# Nanobody substitutions against an actinomycete secreted protein

The target, a secreted protein from Actinomycetes (possibly one domain of it): MTRLVNLAPVGRSGQPARGWTVDGHDDDPDAPIDCGDTSRADPSPAAVSGDIYYCSPSAAGADACWPTPQARRMLCLRDPYSATLAALTAQSLVARVSPPRNPVPLGLDLANGDRCRLRDGGAWGSPQNHPDYVGYYSCGPRDIVWAPQNSPTGGIDRTSRRWTVLVGDVTGPLATVPVTTADFVATAP

The starting nanobody, numbered sequentially rather than by an antibody scheme: QVQLQESGGGLVQAGGSLRLSCAVSGSTLDDYVVGWYRQAPGKQREFVASIWSGGFTDYRDSVKGRFTISRDNAKNTVYLQMNSLKPEDTAVYYCNALRFITRDTEEEYDYWGQGTQVTVSS

Backbone model:
């Protein structure tokens, strides 16, 4: 059965939760991340709590960032499988956001031992024999979760308690693989 | 202790309607994905519909357009409105509540009701 996990690395006051490390090494105030502004901001696609933000650009951005009490300072989770938050400078203060109505996981543990990460801005082409498929998750050096474009579930088949994904590289056959754990993001109590 | 109580099952003629209810006690619905599953004799339990706290709903293809899942947070209850019922919808219907957990949890997170029988006669 697929387990639903909330990664909650940051609390309501903007402080990191116990066990989380903050790393400021990648912060570049001269190239701040874009989390929106006071008129408009987008929630993290993986959020199940309000005020968790999607921040770009692709090289510096993150699919899940939490505001802190310091203006424009964000704590971002770039890797659902690490206990490290990146402290980054945002371009602007941001409007309040509600979580998406249809959140998709940030990370997936698969029954085959793979760990998959939501691919912000990634383009892998299409797999052999499926020219209409696009990639949703990176599961290793070559393996990708594939599904038709505009999947409302991030390429995950959720028609059973044991969620499945279609996985393979662009040249190989695709296999249906169960999801053992799906990681979403929330704010710590 | 989280507990789920189904009700609203029964016998109905083909083309008829039923509304199933799943009352949740011991917690609020905020941290749960609530769903309906069904099991006919000799078959595996299958997904019917689910609803997330943010309002997202998902359906098995064979019930899409006929069944509607909804929630009433004030009553801590999830409903399955079943319209245009067919004999193949005959099953025991189970409510399920799946709690979001932390990675290292040792607590229970997957709760099932006792089931309610739905029988659709031709």
């Amino acid at each position: 059965m697929t387990r639903l996990v909330n990664l909650a690395p940051v609390g309501r006051s903007g402080q990191p939760a116990r066990g989380w490390t903050v790393d400021g090494h990648d912060d570049d105030p001269d190239a701040p991340i874009d989390c929106g502004d006071t008129s408009r901001a987008d929630p993290s696609p993986a959020a199940v709590s309000g005020d968790i933000y999607y921040c770009s650009p692709s090289a510096a951005g993150a699919d899940a960032c939490w505001p802190t009490p310091q203006a424009r300072r964000m704590l971002c989770l770039r890797d659902p499988y690490s206990a490290t938050l990146a402290a980054l400078t945002a371009q602007s203060l941001v409007a309040r956001v509600s979580p998406p109505r249809n959140p998709v996981p940030l990370g997936l543990d698969l029954a085959n031992g793979d760990r998959c990460r939501l691919r912000d801005g990634g383009a892998w082409g299409s797999p052999q024999n499926h020219p209409d498929y696009v990639g949703y998750y990176s599961c290793g050096p070559r393996d990708i979760v594939w599904a038709p474009q505009n999947s409302p579930t991030g390429g995950i088949d959720r028609t059973s308690r044991r969620w499945t994904v279609l996985v393979g590289d662009v040249t190989g056959p695709l296999a249906t693989v169960p999801v053992t754990t799906a990681d979403f993001v929330a704010t710590a109590p | 202790q989280v507990q789920l109580q189904e009700s609203g099952g029964g016998l109905v003629q083909a083309g008829g309607s039923l509304r199933l209810s799943c009352a949740v006690s011991g917690s609020t619905l905020d941290d749960y994905v609530v769903g309906w599953y069904r099991q006919a004799p000799g078959k595996q339990r299958e997904f019917v519909a689910s609803i997330w706290s943010g309002g997202f709903t998902d359906y098995r293809d064979s019930v899409k357009g006929r069944f509607t899942i909804s929630r009433d947070n004030a009553k801590n209850t999830v409903y399955l409105q079943m319209n245009s019922l067919k004999p193949e919808d005959t099953a025991v219907y189970y409510c399920n509540a799946l709690r979001f957990i932390t990675r290292d949890t040792e607590e229970e997170y997957d709760y099932w009701g006792q089931g309610t029988q739905v029988t659709v006669s031709s």

All structures and outcomes here are model-based predictions, and none was tested experimentally.

## 1. Asp58→Glu

Grafting Asp58→Glu onto the starting design greatly improved its predicted grip on the target. In CDR2, Asp58 had only grazed target Arg158, whereas Glu58 lay against it and formed a salt bridge. The extra methylene probably gave the carboxylate the reach it needed. Although binder Arg103 lost a hydrogen bond to the backbone of target Pro80, this mutant became the running best.

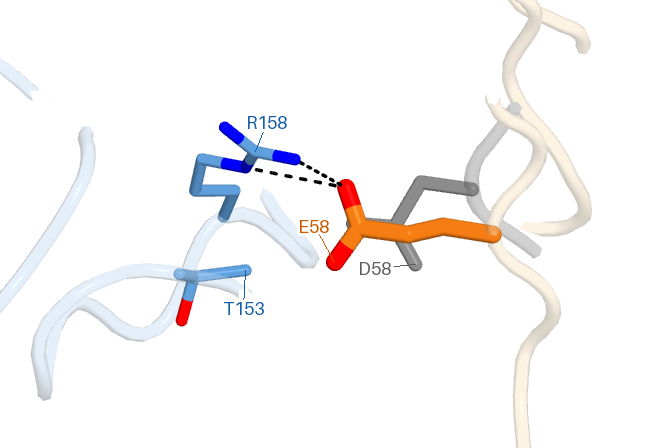
Asp58→Glu near target Thr153 and Arg158, with the old side chain gray, the new one orange and target residues blue. Dashes in these pictures mark polar contacts in a single prediction; only those that persist from model to model count as bonds in the text.

## 2. Leu98→Asn and Phe100→Val

With Leu98→Asn and Phe100→Val, binding was expected to fall sharply relative to the running best. In CDR3, Leu98 had rested against target Leu4 and Arg161, and Phe100 against target Leu4, Asn6, Val48 and Phe184. The mutant could not be placed reliably. Making one side chain polar and shrinking the other plausibly stripped away too much nonpolar contact, though the effects could not be separated.

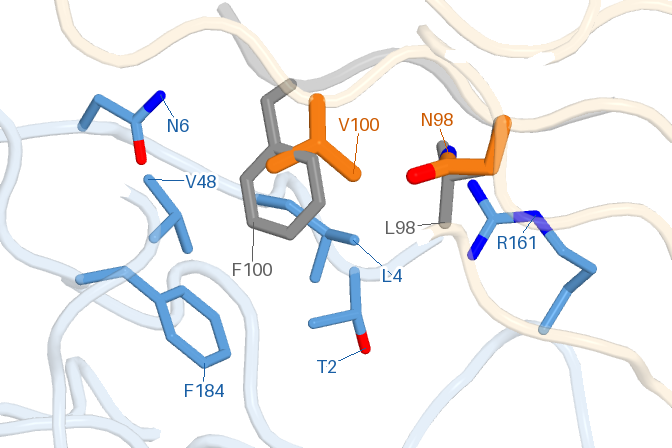
Leu98→Asn and Phe100→Val overlaid on the earlier pose, with target Leu4, Asn6, Val48, Arg161 and Phe184.

## 3. Phe56→Pro and Asn96→Thr

Phe56→Pro with Asn96→Thr: a much worse binder, by prediction. Phe56 in CDR2 had leaned on target Asn102, while Asn96, at the base of CDR3, only brushed target Arg161. No dependable binding geometry emerged. Proline removes the aromatic ring and restricts the backbone, which may have upset CDR2, but the threonine could also have contributed.

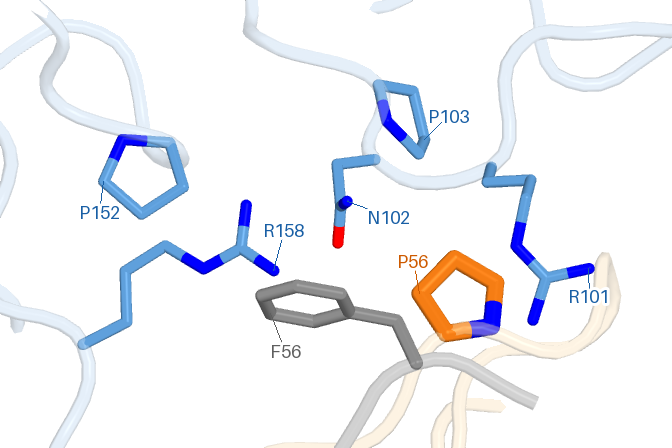
Phe56→Pro near target Arg101, Asn102, Pro103 and Arg158.

## 4. Phe56→Tyr and Leu98→Met

Benchmarked against the running best, the mutant with Phe56→Tyr and Leu98→Met ranked higher for predicted binding. Tyr56 kept the contact with target Asn102 and also touched target Arg101. Met98 sat against target Leu4 and Arg161, as leucine had. A hydroxyl-bearing ring may suit that polar loop, and flexible methionine may settle more comfortably, but neither was tried alone. Both were carried forward.

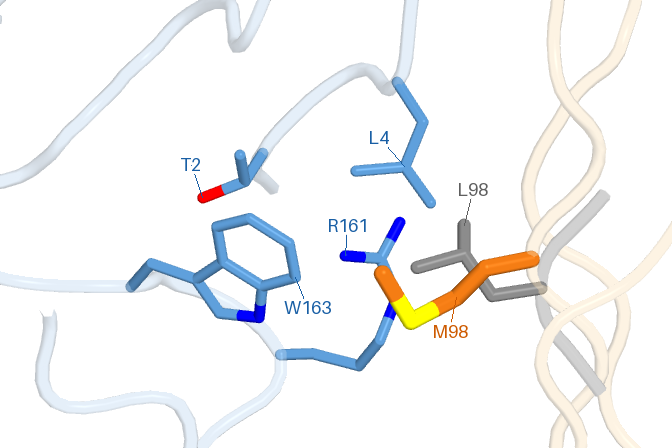
Leu98→Met among target Thr2, Leu4, Arg161 and Trp163.

## 5. Trp52→Ser and Tyr56→Arg

Trp52→Ser with Tyr56→Arg appeared highly detrimental to predicted binding. Trp52 in CDR2 had spanned target Pro103, Arg158, Trp163 and Phe184, with Tyr56 against target Arg101 and Asn102. The mutant's position on the target was uncertain. Serine cannot cover the surface an indole does, and Arg56 would bring positive charge toward target arginines, so either could have been responsible.

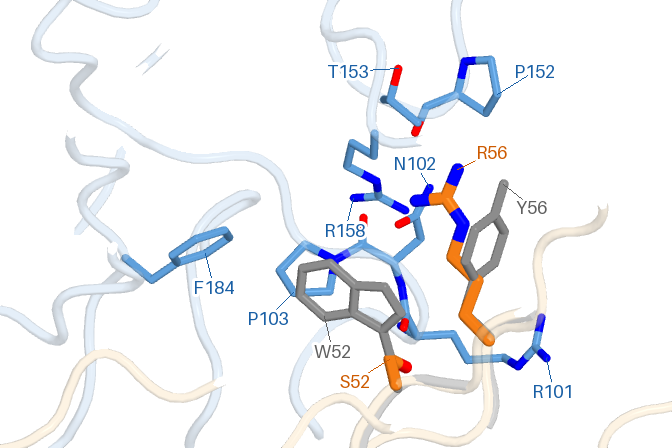
Trp52→Ser and Tyr56→Arg overlaid on the earlier pose, with target Arg101, Asn102, Pro103, Arg158 and Phe184.

## 6. Ile101→Val and Tyr109→Asp

Carrying Ile101→Val and Tyr109→Asp in CDR3, the binder formed a stronger predicted interaction than the running best. Val101 gave up isoleucine's contact with target Val5, but still touched target Arg3 and kept the strand-like backbone hydrogen bonds to target Leu4 and Asn6. Where Tyr109 had simply rested against Arg3, Asp109 formed a salt bridge.

Binder Asn96 also gained a hydrogen bond to target Arg161, and binder Thr105 a backbone hydrogen bond to Arg3. The charge pairing was an attractive explanation, though it was not isolated. This mutant became the running best.

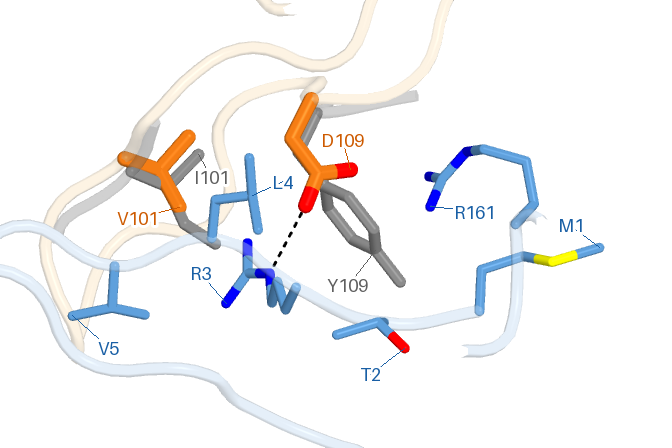
Ile101→Val and Tyr109→Asp beside target Arg3, Leu4, Val5 and Arg161.

## 7. Asp31→Leu

Grafting Asp31→Leu onto the running best left its predicted grip essentially unchanged. Neither side chain at this CDR1 position made lasting contact with the target, which probably explained the indifference. Binder Glu58 nestled against target Arg158 without evident benefit, and Asp31 was retained.

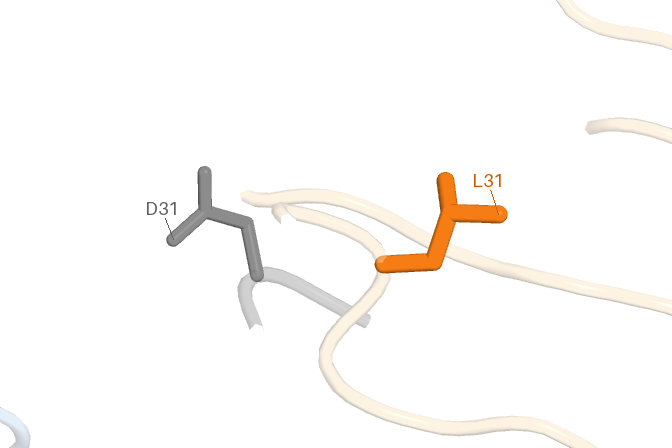
Asp31→Leu, with no target residue close enough to draw.

## 8. Tyr56→Asn, Asn96→Leu and Thr105→Ala

Once Tyr56→Asn, Asn96→Leu and Thr105→Ala were introduced, binding was expected to drop far below the running best. Asn56 traded tyrosine's contact with target Asn102 for contact with target Arg101, including a hydrogen bond to its backbone. Leu96 still touched target Arg161 but could not hydrogen-bond to it. Ala105 preserved the backbone bond to target Arg3.

Binder Trp52 left target Arg158 and Trp163 for Val48, and binder Gly54 lost its backbone bond to target Arg101. A new backbone bond between binder Phe47 and target Thr159 evidently did not compensate. Disturbed CDR2 packing was a plausible cause, though no single substitution could be blamed.

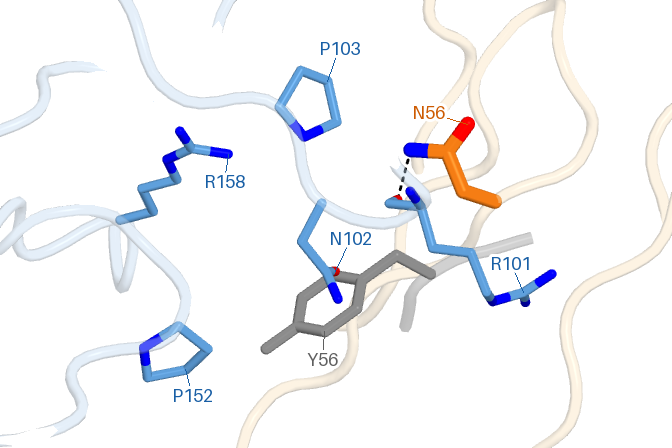
Tyr56→Asn near target Arg101, Asn102, Pro103 and Arg158.

## 9. Gly55→Leu, Phe100→Met and Asp109→Phe

Gly55→Leu, Phe100→Met and Asp109→Phe: a far poorer predicted binder. The backbone of Gly55 in CDR2 had hydrogen-bonded to target Arg101, Phe100 had covered the patch around target Leu4 and Phe184, and Asp109 had paired with target Arg3. No trustworthy complex was obtained. A crowded turn, a missing ring and a lost charge were all possible causes.

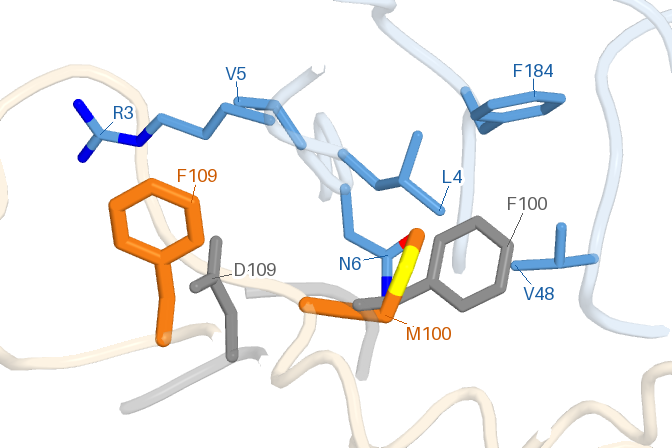
Phe100→Met and Asp109→Phe with target Arg3, Leu4, Asn6, Val48 and Phe184.

## 10. Ser53→Pro and Arg99→Gln

Set against the running best, the mutant with Ser53→Pro and Arg99→Gln ranked about equally for predicted binding. Position 53 in CDR2 made no persistent target contact with either residue, and position 99 in CDR3 only skimmed target Leu4. Binder Asn96 lost its hydrogen bond and packing with target Arg161, and binder Val101 its contact with target Arg3, suggesting these were dispensable here. The running best stood.

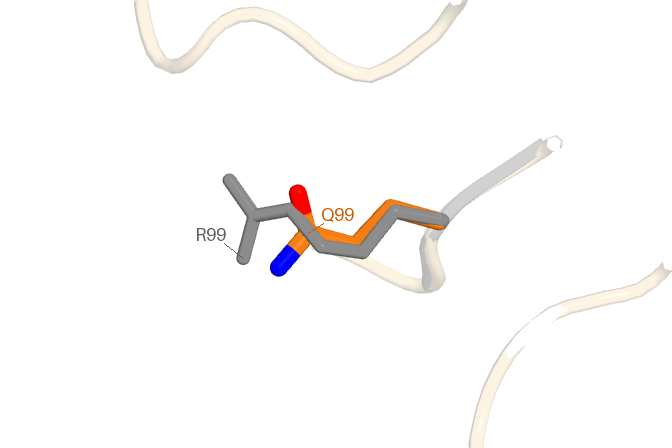
Arg99→Gln, with no target residue within drawing range.

## 11. Trp52→Tyr, Gly54→Tyr and Val101→Asn

Together, Trp52→Tyr, Gly54→Tyr and Val101→Asn looked severely detrimental to predicted binding. They altered the tryptophan lying across target Pro103, Arg158, Trp163 and Phe184, a glycine whose backbone bonded to target Arg101, and the valine paired with the target's N-terminal strand. The mutant found no convincing placement. A smaller ring, a bulkier turn or asparagine's low strand propensity might each have hurt.

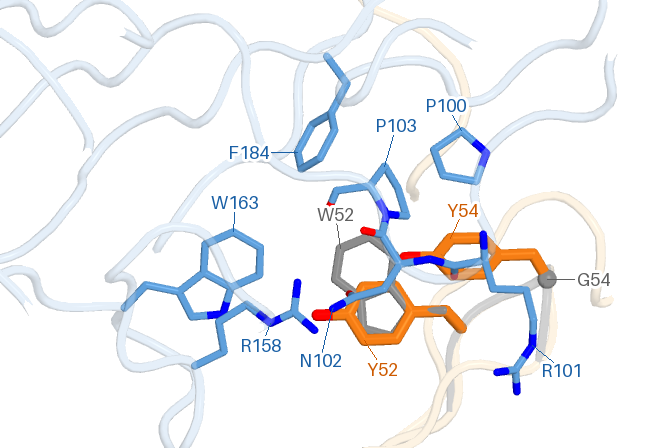
Trp52→Tyr and Gly54→Tyr overlaid on the earlier pose, with target Arg101, Pro103, Arg158, Trp163 and Phe184.

## 12. Glu58→Met

Carrying Glu58→Met, the binder formed a much weaker predicted interaction than the running best. Methionine still reached target Arg158 but could not form the salt bridge. Read alongside the first mutant, this suggested that position 58 needed both length and charge: aspartate offered only the charge, and methionine only the length.

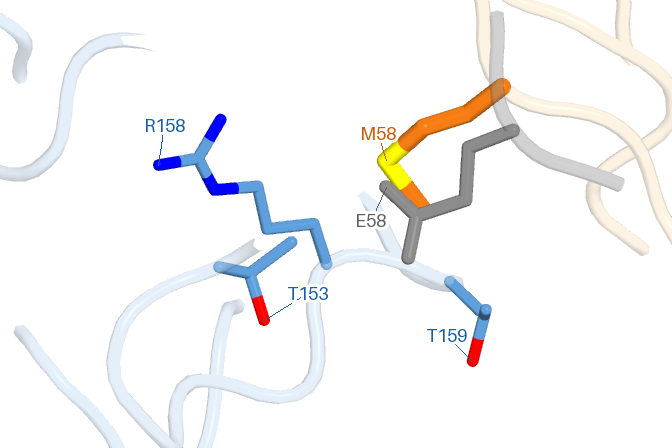
Glu58→Met near target Thr153, Arg158 and Thr159.

## 13. Gly55→Tyr and Glu58→Thr

Grafting Gly55→Tyr and Glu58→Thr onto the running best greatly loosened its predicted grip. Tyr55 lost glycine's backbone hydrogen bond to target Arg101 and hardly touched that residue. Thr58 lost the salt bridge to target Arg158, merely grazing target Thr159.

Binder Gly54 also lost its bond to target Arg101, while binder Met98 and Trp112 separated from target Trp163 and Arg161, respectively. Removing glutamate had already proved costly by itself, so the tyrosine's share remained unclear.

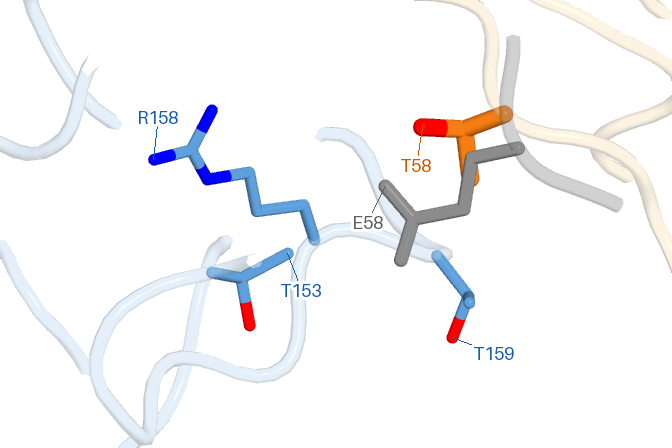
Glu58→Thr near target Thr153, Arg158 and Thr159.

## 14. Val101→Arg

With Val101→Arg, binding was expected to decrease steeply relative to the running best. The backbone bonds to target Leu4 and Asn6 survived, as did contact with target Arg3, but now like charges sat close together. Binder Asp109 lost its salt bridge to Arg3, binder Thr105 its backbone bond to the same residue, and binder Asn96 its contact with target Arg161. Repulsion probably disrupted the network around Arg3.

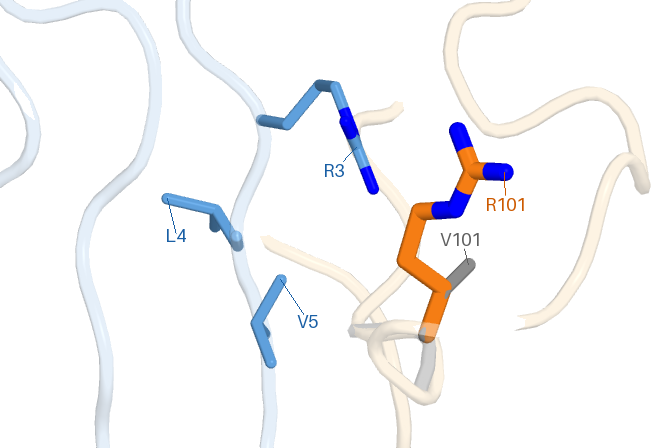
Val101→Arg beside target Arg3, Leu4 and Val5.

## 15. Val101→Thr and Asp109→Glu

Val101→Thr plus Asp109→Glu: a considerably worse predicted binder. Thr101 kept the backbone pairing and replaced valine's packing against target Arg3 with a hydrogen bond. Glu109 retained the charge but lost the salt bridge to Arg3, making no stable target contact. Binder Thr102 gained a backbone bond to Arg3, while binder Asn96 let go of target Arg161.

Lengthening an acid had helped at position 58, but here it may have misplaced the carboxylate. The more polar residue at 101 could also have contributed.

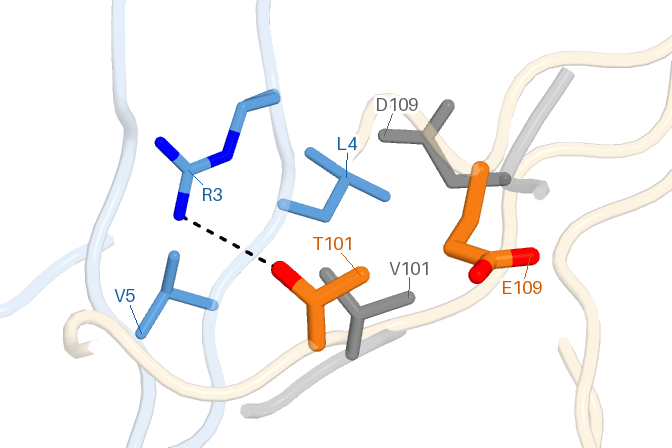
Val101→Thr and Asp109→Glu beside target Arg3, Leu4 and Val5.

## 16. Arg103→Leu and Asp110→Ser

Benchmarked against the running best, the mutant with Arg103→Leu and Asp110→Ser ranked far lower for predicted binding. In CDR3, Arg103 had formed a salt bridge with target Asp183, hydrogen-bonded to the backbone of target Pro80 and touched target Val5 and Tyr81. Asp110 had paired with target Arg161.

The complex could no longer be modelled with confidence. Losing these charge pairs probably outweighed any relief from moving a positive charge away from target Arg115.

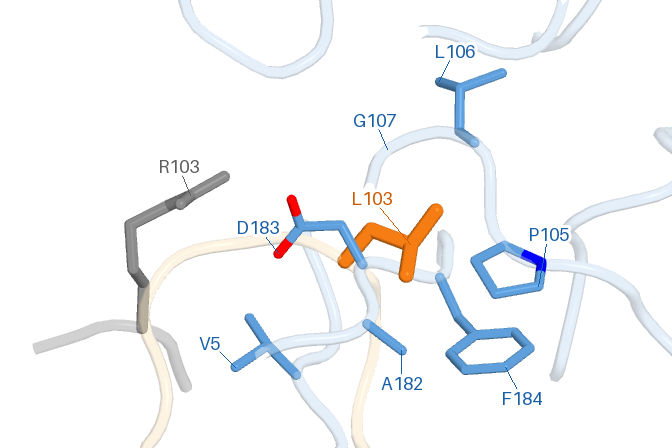
Arg103→Leu overlaid on the earlier pose, with target Val5, Asp183 and Phe184.

## 17. Tyr56→Phe and Val101→Pro

Tyr56→Phe with Val101→Pro appeared very harmful to predicted binding. Pro101, lacking an amide hydrogen, kept the backbone bond to target Asn6 but lost the one to Leu4, along with the Arg3 contact. Phe56 left target Asn102 for Arg158 and made a backbone bond to target Arg101.

The whole binder shifted. Its Tyr37, Phe47 and Trp52 left target Arg161, Thr159 and Arg158, respectively, and new contacts, including a salt bridge from binder Asp31 to target Arg12, did not make up for it. Since earlier designs had tolerated Phe56, proline was the likelier cause.

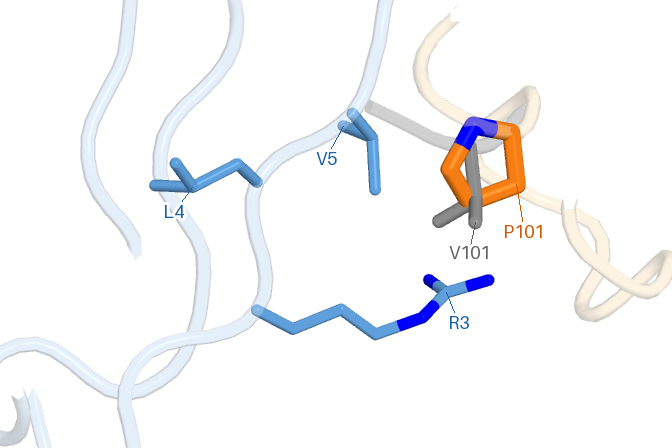
Val101→Pro beside target Arg3, Leu4 and Val5.

## 18. Ser53→Pro, Arg99→Gln and Thr105→Ser

Carrying Ser53→Pro, Arg99→Gln and Thr105→Ser, the binder formed a stronger predicted interaction than the running best, and all three were kept. Pro53 again made no lasting target contact, and Gln99 only skimmed target Leu4. Ser105 in CDR3 lost threonine's backbone bond to target Arg3 and just brushed it, while binder Asn96 released target Arg161.

The first two substitutions had been neutral in mutant 10, which pointed to Ser105 as the difference in this background. The contacts did not explain the gain.

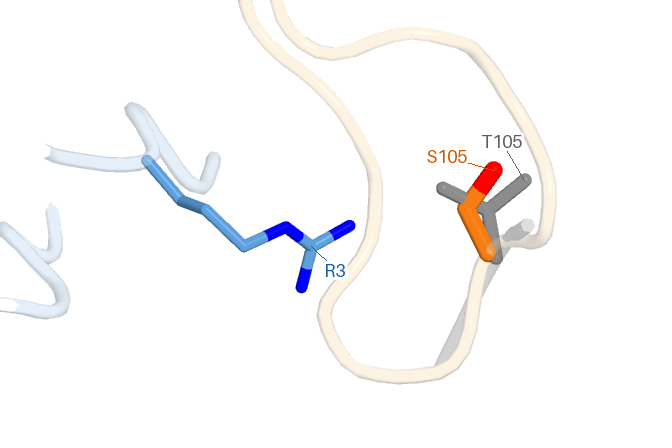
Thr105→Ser near target Arg3.

## What the predictions favor

Mutant 18 was the best overall, with far better predicted binding than the start and a confidently modelled interface. It carried Ser53→Pro, Phe56→Tyr, Asp58→Glu, Leu98→Met, Arg99→Gln, Ile101→Val, Thr105→Ser and Tyr109→Asp.

Final sequence: QVQLQESGGGLVQAGGSLRLSCAVSGSTLDDYVVGWYRQAPGKQREFVASIWPGGYTEYRDSVKGRFTISRDNAKNTVYLQMNSLKPEDTAVYYCNAMQFVTRDSEEEDDYWGQGTQVTVSS

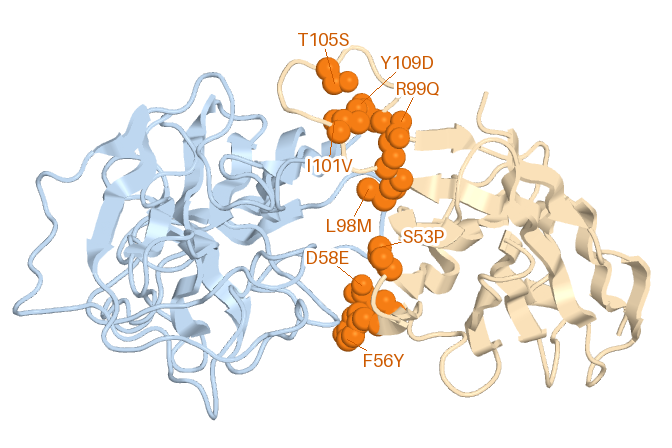
The final complex, with the target pale blue, the binder pale orange and side chains differing from the start shown as orange spheres.

The predictions favored acids that reached the target's arginines: binder Glu58 for Arg158, Asp109 for Arg3 and Asp110 for Arg161. Glu58 had the clearest support, as the others were changed only in combination. Binder Arg103 supplied the reverse pairing with target Asp183.

They also favored large nonpolar side chains on the target surface around Leu4, Trp163 and Phe184, supplied by binder Trp52, Met98 and Phe100. An aromatic residue at binder position 56 suited target Arg101 and Asn102. Binder framework residues Tyr37 and Trp112 rested against target Arg161, and Phe47 against target Thr159.

Binder position 101 did best with a nonpolar, β-branched residue whose backbone paired with target Leu4 and Asn6. Binder positions 31, 53 and 99 tolerated the changes tried, and serine was preferred at 105 for unclear reasons.

The clearest things to avoid were an uncharged residue at binder position 58 and a positive charge at 101, beside target Arg3. On evidence from combined substitutions, the predictions also disfavored proline or polar residues at 101, smaller side chains at 52 and 100, and bulky replacements for the binder's Gly54 and Gly55.